Designing a minibinder against an acyl carrier protein

The target is a protein of the acyl carrier protein family from Pelosinus fermentans JBW45. The binder is a helical minibinder of 84 residues.

Target sequence: MSLKEVVNQLENIIREELRLGEGMKITYDTTLEEIGVDSITMMQLLVFIEERFGFEFGEDALLRGNMMCIHDLVDYILPRIQEDDNC

Starting binder: PNEELKELLKEAVELAREKNIDVSDEEYKKLEEAVESVPEDEKSQLMILLREIIYNMKSGSDEDNRFGIRLFKYLIIYLKSVLQ

The two are predicted to dock like this:
Amino acid sequence: MSLKEVVNQLENIIREELRLGEGMKITYDTTLEEIGVDSITMMQLLVFIEERFGFEFGEDALLRGNMMCIHDLVDYILPRIQEDDNC
Amino acid sequence: PNEELKELLKEAVELAREKNIDVSDEEYKKLEEAVESVPEDEKSQLMILLREIIYNMKSGSDEDNRFGIRLFKYLIIYLKSVLQ
């Protein structure tokens, strides 16, 4: 799965599952704060990502400063799905 | 608002224990204390999250149950951080 496809999936989760980010452009550099993700919504986002991509986040994913932007999420996701592809 | 949050927390913990998630009585009391310390502007969303956890844990679907369990585990991490 490509970086572009991961970003598209994240956009889909944010708009459809969380009902956030309507009317704004969500790109690789967009911050979760700009989208409206708070500490509570972050938990929902992480679980939706886990189900969509088939891995589990570590506890460090909830620490402030680790997940600030879409690219932080992509950087976490890509290695975990690319490793599965390399079976 | 705090009373309703505590009722929802109690129900979520009871459901988690039924699913063999270990929540000690000592840990539960800390979570109740944390609920009172959550910022007022976040308490409404916390109630929504707790209701979502309960709904998914009560579902007849294994997929929904797993979703609720994951949310519950993240909630515990968040609440512990509130006390820090």
């Amino acid at each position: 799965m490509s970086l572009k496809e991961v970003v598209n999936q994240l956009e889909n989760i944010i708009r459809e599952e969380l009902r956030l980010g309507e009317g704004m452009k969500i790109t690789y550099d967009t911050t979760l704060e700009e989208i409206g993700v708070d500490s509570i919504t972050m938990m929902q986002l992480l679980v939706f990502i886990e189900e969509r991509f088939g891995f589990e986040f570590g506890e460090d994913a909830l620490l402030r400063g680790n997940m600030m932007c879409i690219h932080d999420l992509v950087d976490y996701i890509l290695p975990r799905i690319q490793e599965d592809d390399n079976c | 608002p705090n009373e309703e949050l505590k009722e929802l927390l109690k129900e979520a913990v009871e459901l988690a224990r039924e699913k063999n998630i270990d929540v000690s009585d000592e840990e539960y009391k800390k979570l109740e204390e944390a609920v009172e310390s959550v910022p007022e502007d976040e308490k409404s969303q916390l109630m929504i999250l707790l209701r979502e956890i309960i709904y998914n844990m009560k579902s007849g679907s294994d997929e929904d149950n797993r979703f609720g369990i994951r949310l519950f585990k993240y909630l515990i991490i968040y609440l512990k951080s509130v006390l820090q």

The site on the target is mostly helical, with some loop residues. It includes the nonpolar side chains of I40, M43, L46, V47, F48 and L62, the polar S39 and Q44, and the acidic D38, E50, E51, E56 and E59. The binder meets this surface with its third and fourth helices.

All structures and binding outcomes described here are computed, not measured. Each variant is built from, and compared with, the best design so far, called the reference.

The complex formed by the target and the binder bearing Y74L is predicted to be tighter than the starting complex. In the binder's fourth helix, Y74 lies against target M43, L46, V47, E50 and L62 and forms a hydrogen bond to E50. Leucine gives up V47 and E50 but keeps M43, L46 and L62, while the neighboring binder residue L75 now reaches target M43. A compact aliphatic side chain probably fits this nonpolar patch well enough to outweigh the lost hydrogen bond. The variant becomes the reference.

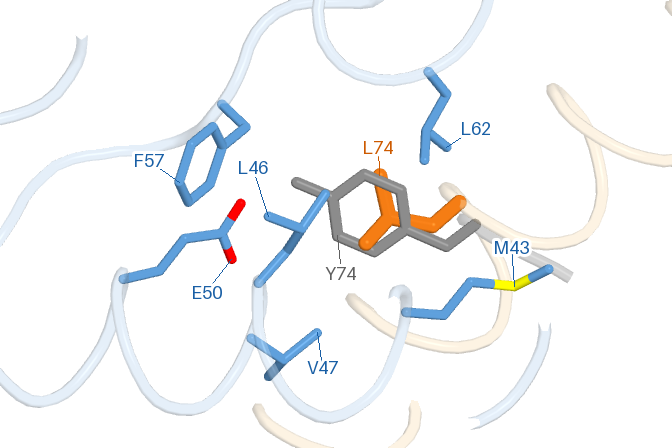
Y74L, with the old side chain in gray, the new one in orange, and target residues including M43, L46, E50 and L62 in blue. These views use one predicted model apiece and draw its polar contacts as dashes; the text goes by what most predictions agree on, which may be fewer bonds.

Q45K + I48N + E63R, applied to this reference, yields a binder predicted to hold the target more tightly. In the third helix, K45 retains the glutamine's contact with target I40 and adds a salt bridge to D38. In the fourth, E63 sits near the like charge of target E51, and arginine turns that pairing into a salt bridge. Binder position 48 has no lasting contact before or after. Better charge complementarity is a plausible explanation, although the gain cannot be divided among the substitutions. All three are carried forward.

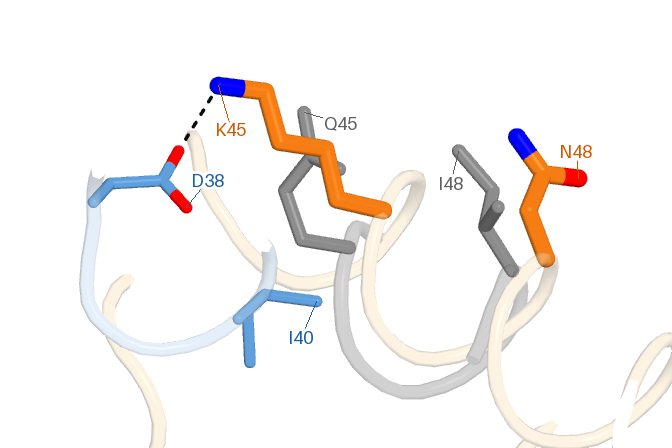
Q45K + I48N, shown with target D38 and I40.

Predicted affinity following R70H turns out much lower. R70, in the binder's fourth helix, lies along target V47, forms salt bridges with E50 and E56, and donates a hydrogen bond to the backbone of F57. Histidine keeps only the V47 contact and a hydrogen bond to E50. Shorter and usually neutral, it apparently cannot replace the long, charged arginine. The reference keeps R70.

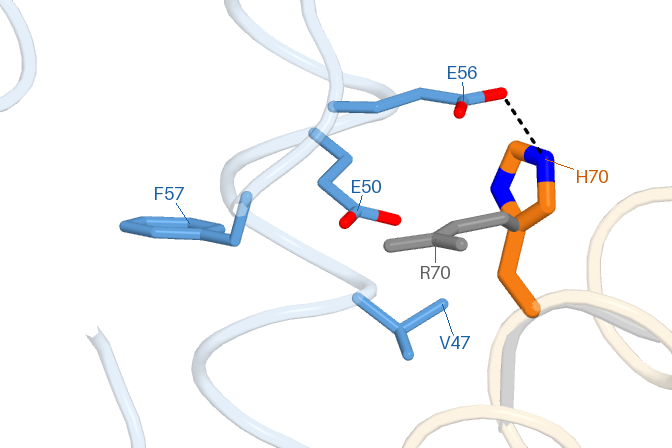
R70H, shown with target V47, E50, E56 and F57.

K45F leaves the binder's modelled hold on the target looser than that of the reference. Phenylalanine still rests against target I40, but the salt bridge to D38 disappears. Lysine can serve both neighbors, one with its hydrocarbon stem and the other with its charged tip, which probably explains its advantage. K45 stays.

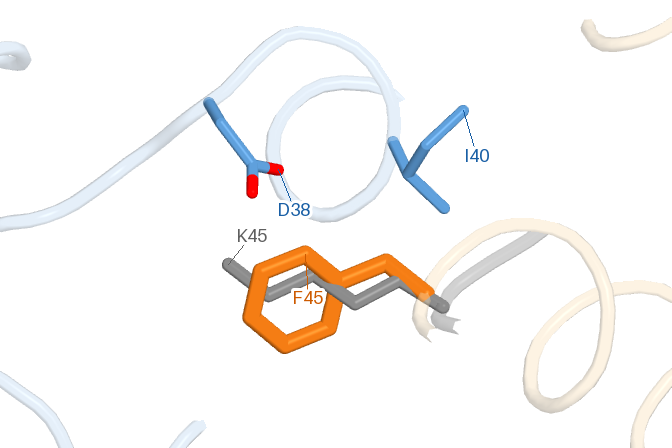
K45F, shown with target D38 and I40.

With L5I, the complex is predicted to be about as tight as the reference. The position lies in the binder's first helix, and neither leucine nor its isomer makes lasting contact with the target. The substitution is not kept.

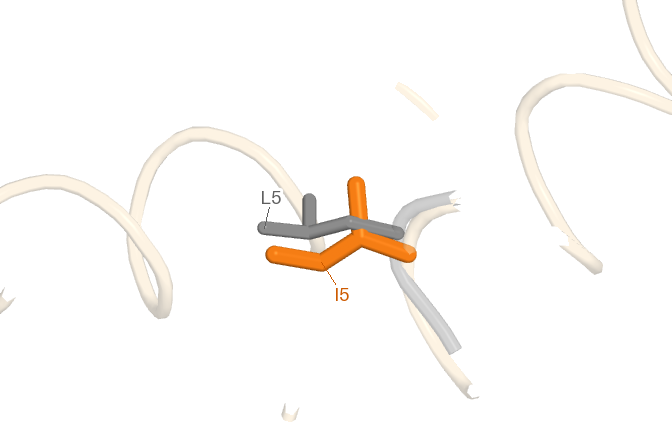
L5I, with no target residue close enough to be drawn.

L71A yields a binder expected to hold the target more loosely. Leucine at this fourth-helix position fits against target Q44 and V47, whereas alanine only grazes V47. A hydrogen bond appears elsewhere, between binder E42 and target S39, but does not make up the difference. The small methyl group probably leaves the interface underfilled, and L71 is retained.

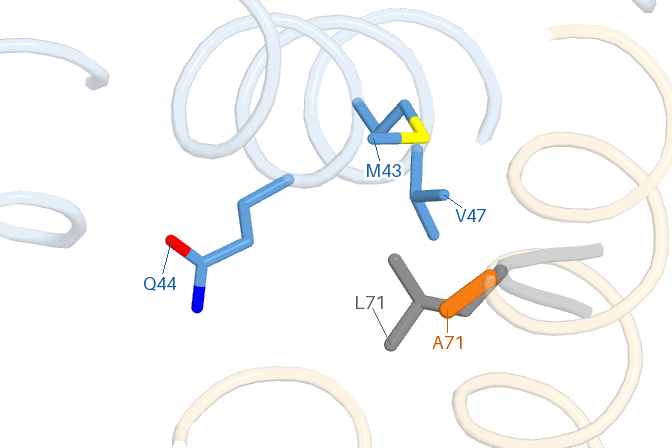
L71A, shown with target M43, Q44 and V47.

Computed affinity following K30M + E32K is essentially unchanged. Both positions belong to the binder's second helix and have no persistent contact with the target in either form. Even a charge reversal seems to matter little this far from the site. Neither substitution is adopted.

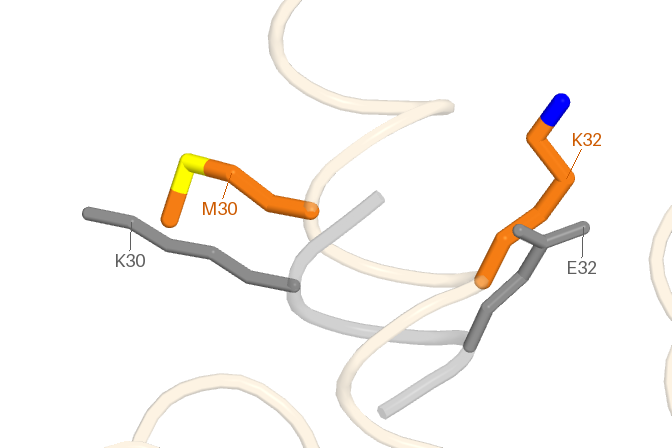
K30M + E32K, with no target residue near enough to be shown.

E42I + R63Y + R70Q leaves the predicted hold on the target much looser. In the binder's third helix, E42 only brushes target S39 and I40, and isoleucine settles against I40. Y63 lies against target E51 but cannot form the arginine's salt bridge. Q70 keeps V47 and forms hydrogen bonds to E50 and E51, in place of the salt bridges to E50 and E56 and the bond to the F57 backbone. Removing two positive charges opposite acidic residues is the likely cost, though the individual effects are not separated. The reference stands.

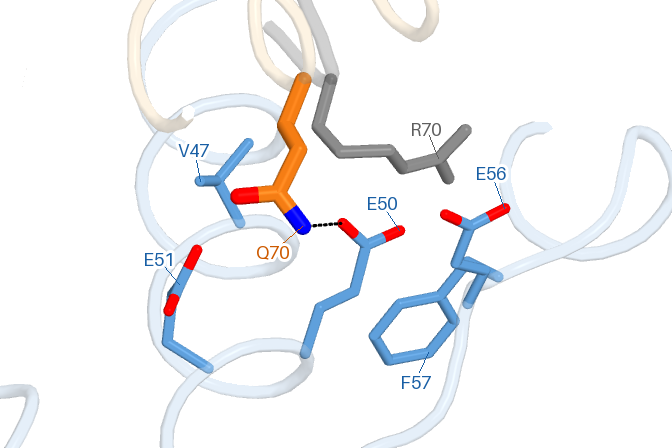
R70Q, shown with target V47, E50, E51, E56 and F57.

The complex bearing R70D is predicted to be far looser than the reference. Aspartate still touches target V47, but it loses the arginine's salt bridges and backbone hydrogen bond and places a negative charge near E50 and E51. Repulsion probably adds to the loss of attraction. The variant is set aside.

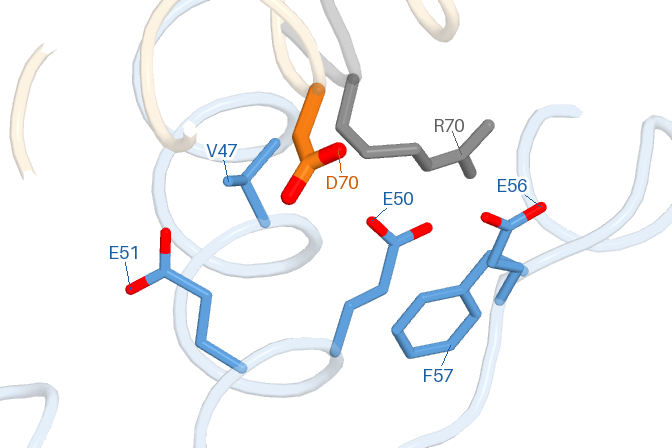
R70D, shown with target V47, E50, E51, E56 and F57.

R70E + L71F gives a binder with much weaker predicted binding. E70 keeps the contact with target V47 but brings a like charge close to E50 and E56, the former salt-bridge partners. F71 lies against target Q44 and V47, as leucine does. The charge reversal is the visible defect, but this variant alone cannot show what the larger ring contributes. Neither substitution is kept.

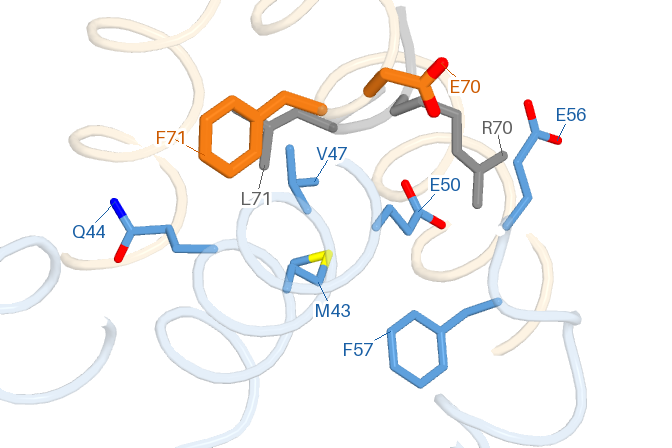
R70E + L71F, shown with target residues including Q44, V47, E50 and E56.

Predicted affinity following F67T is lower. The ring of F67, in the binder's fourth helix, covers target V47 and F48. Threonine loses both and instead touches E51, forming a hydrogen bond to it. An exposed hydrogen bond, which competes with water, appears to be a poor exchange for buried nonpolar surface. F67 remains.

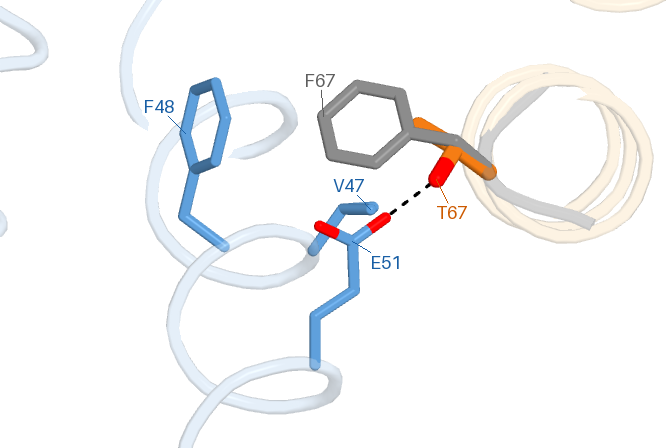
F67T, shown with target V47, F48 and E51.

K45Q + R70Q loosens the modelled hold on the target. Q45 stays against target I40 and trades the salt bridge to D38 for a hydrogen bond, while Q70 retains only V47. Neutral amides seem to be weaker partners than basic side chains for these acidic residues. The decline is smaller than with E42I + R63Y + R70Q, which suggests that R70Q does not explain all of that earlier loss. The reference is unchanged.

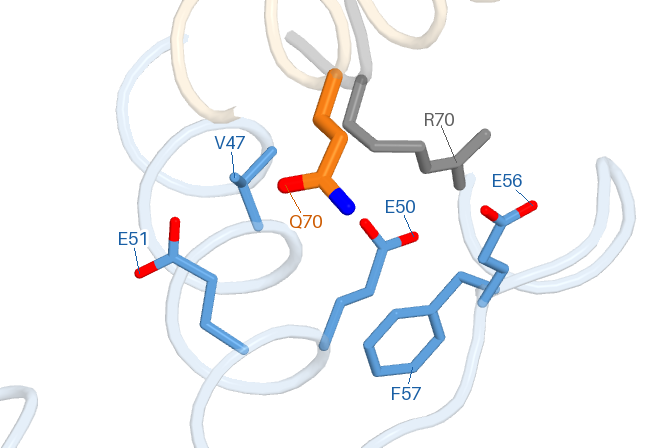
R70Q, shown with target V47, E50, E51, E56 and F57.

With R70E alone, the complex is likely to be looser than the reference. Glutamate again touches target V47 and faces the like charges of E50 and E56, with the arginine's polar bonds gone. The predicted loss is smaller than for R70E + L71F, implying that phenylalanine at binder position 71 does additional harm in that setting. The contacts do not explain why glutamate fares less badly than histidine. R70 is retained.

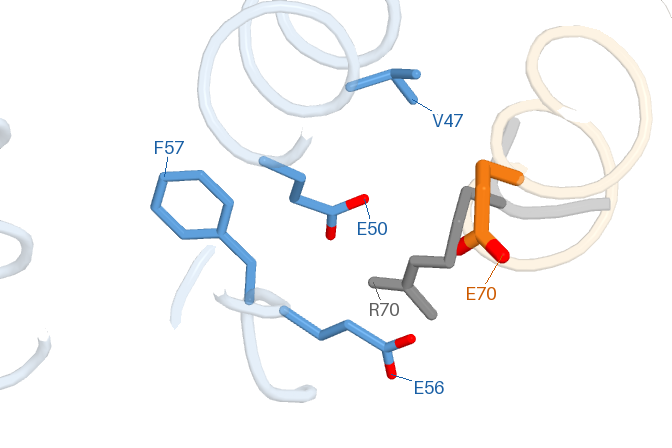
R70E, shown with target V47, E50, E56 and F57.

E52I + R70Y + L74I yields a binder predicted to be far weaker. In the reference, E52 of the third helix forms a hydrogen bond to target Q44, R70 engages E50 and E56, and L74 fits against M43, L46 and L62. The variant cannot be placed reliably on the target, so its new contacts are unknown. Losing R70 is consistent with the decline, but the other substitutions may contribute. None is adopted.

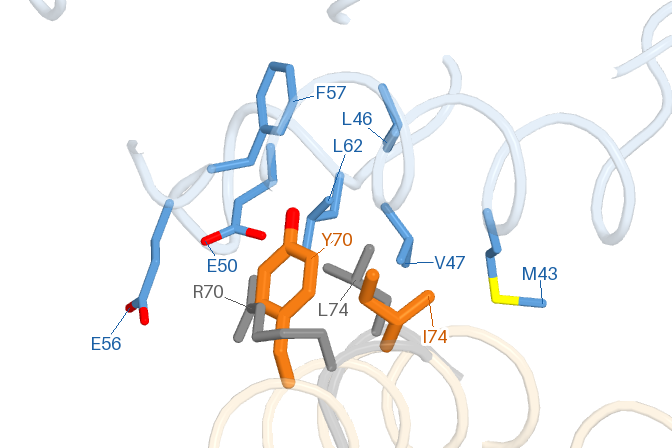
R70Y + L74I, shown with target residues including M43, L46, E50, E56 and L62.

Computed affinity following E52K turns out about the same. The glutamate's hydrogen bond to target Q44 gives way to simple contact between lysine and the same residue. Since Q44 is neutral, it plausibly tolerates either charge, and the hydrogen bond appears dispensable. The reference keeps E52.

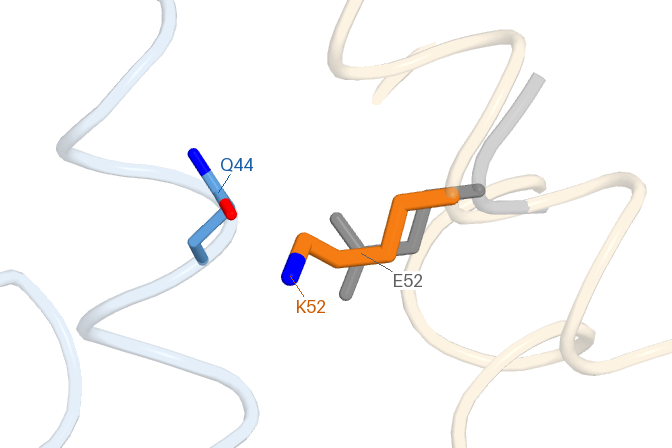
E52K, shown with target Q44.

E42L + S81Q leaves the binder's predicted hold on the target tighter. Where E42 only skims target S39 and I40, leucine lies against D38 and I40, adding nonpolar contact and removing a negative charge from the vicinity of D38. In the binder's fourth helix, S81 has no lasting contact, and the longer glutamine just reaches target E59, L62 and L63. The leucine makes the more substantial contacts, but neither substitution is tested alone. Both enter the new reference.

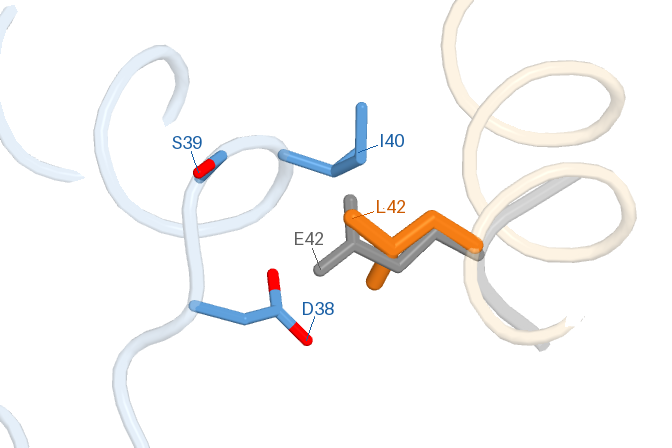
E42L, shown with target D38, S39 and I40.

The complex bearing E14D is expected to be much like the reference in strength. This substitution shortens an acidic side chain in the binder's first helix, and neither form engages the target. It is not carried forward.

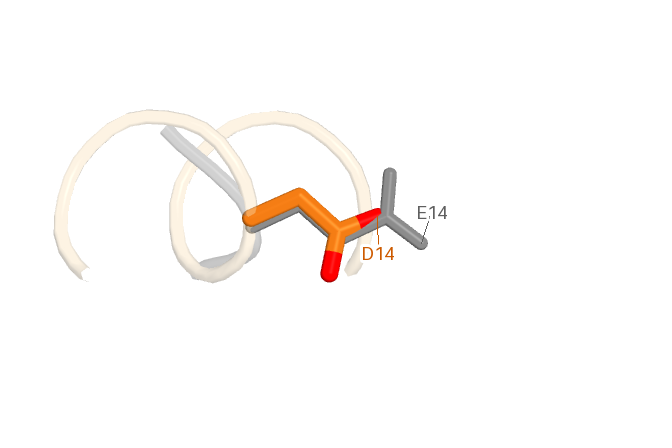
E14D, with no target residue within drawing distance.

E26T + L74K + L75V produces a binder with weaker predicted binding. Position 26, in the binder's second helix, makes no lasting contact either way, and V75 touches target M43 as leucine does. K74 keeps target M43, L46 and L62 and adds V47 and a salt bridge to E50, while binder F67 gains contact with target E51. However, binder R70 loses its close packing with target E56 and its hydrogen bond to the F57 backbone, and binder L71 loses target M43. Lysine may compete with R70 for E50, or pay for bringing a charge into a nonpolar patch, though its effect is not isolated. The reference stands.

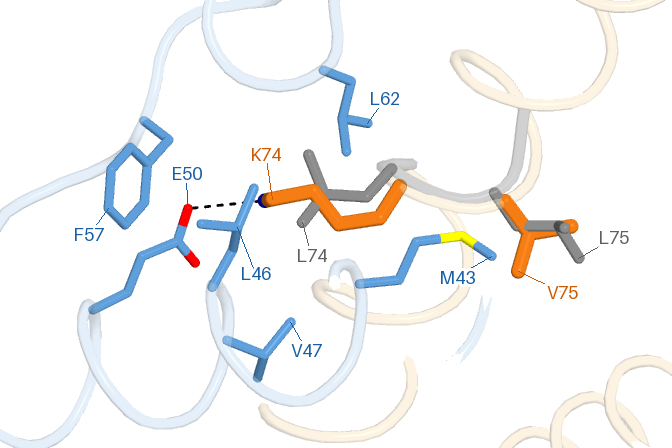
L74K + L75V, shown with target residues including M43, L46, V47, E50 and L62.

Predicted affinity following R70Q + L74K + Y78T is much lower. Q70 retains only target V47, and K74 again adds V47 and a salt bridge to E50. Y78, in the binder's fourth helix, spans target S39, I40 and M43, whereas threonine reaches only M43. Binder Q81 gains a hydrogen bond to the backbone of target L62, but binder L42 loses target I40. The lysine's salt bridge does not rescue this combination, which probably suffers from both the missing arginine and thinner packing around I40. The variant is not kept.

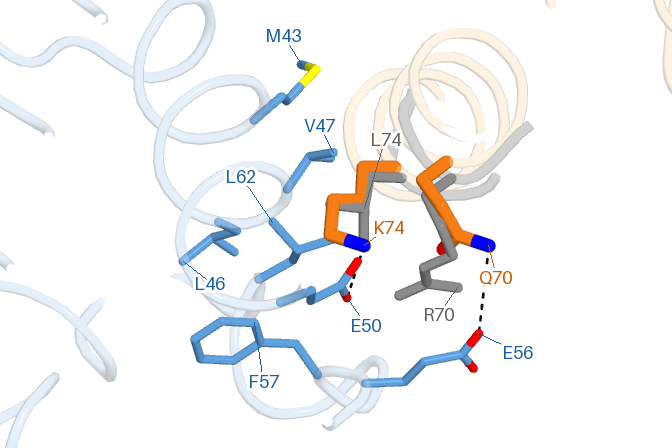
L74K + R70Q, shown with target residues including M43, V47, E50, E56 and L62.

The best design overall is the reference established by E42L + S81Q. It carries E42L + Q45K + I48N + E63R + Y74L + S81Q, is predicted to bind far more tightly than the starting design, and has a confidently modelled interface.

Final binder: PNEELKELLKEAVELAREKNIDVSDEEYKKLEEAVESVPEDLKSKLMNLLREIIYNMKSGSDRDNRFGIRLFKLLIIYLKQVLQ

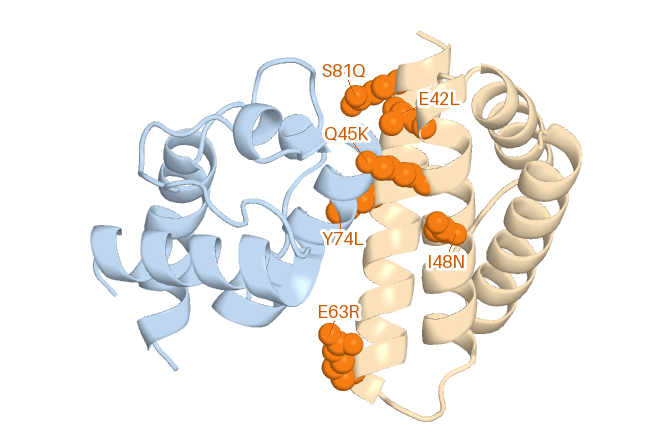
The whole final complex, with the target in pale blue, the binder in pale orange and the side chains that differ from the start as orange spheres.

Against this target, the predictions favor a nonpolar center bordered by positive charges. In the center, they favor binder F67 over target V47 and F48, L71 against M43, Q44 and V47, and L74 against M43, L46 and L62. Binder L42, L46, L49 and Y78 surround target I40, with L75 on target M43 and I77 on target E59 and L62, although none of these is tested alone. At the border, the clearest preference is for binder R70, which reaches target E50, E56 and the F57 backbone; every variant that replaces it is predicted to bind more weakly. Binder K45 suits target D38, and R63 complements target E51, though the evidence for R63 comes only from combined substitutions.

The predictions argue against acidic or neutral residues at binder position 70, against small side chains at 67 and 71, and against giving up the charge at 45. They also caution against trading nonpolar fit for an extra polar bond, as at 67 and possibly 74. Binder position 52 accepts either charge, and the substitutions tested by themselves in the first two helices make little difference.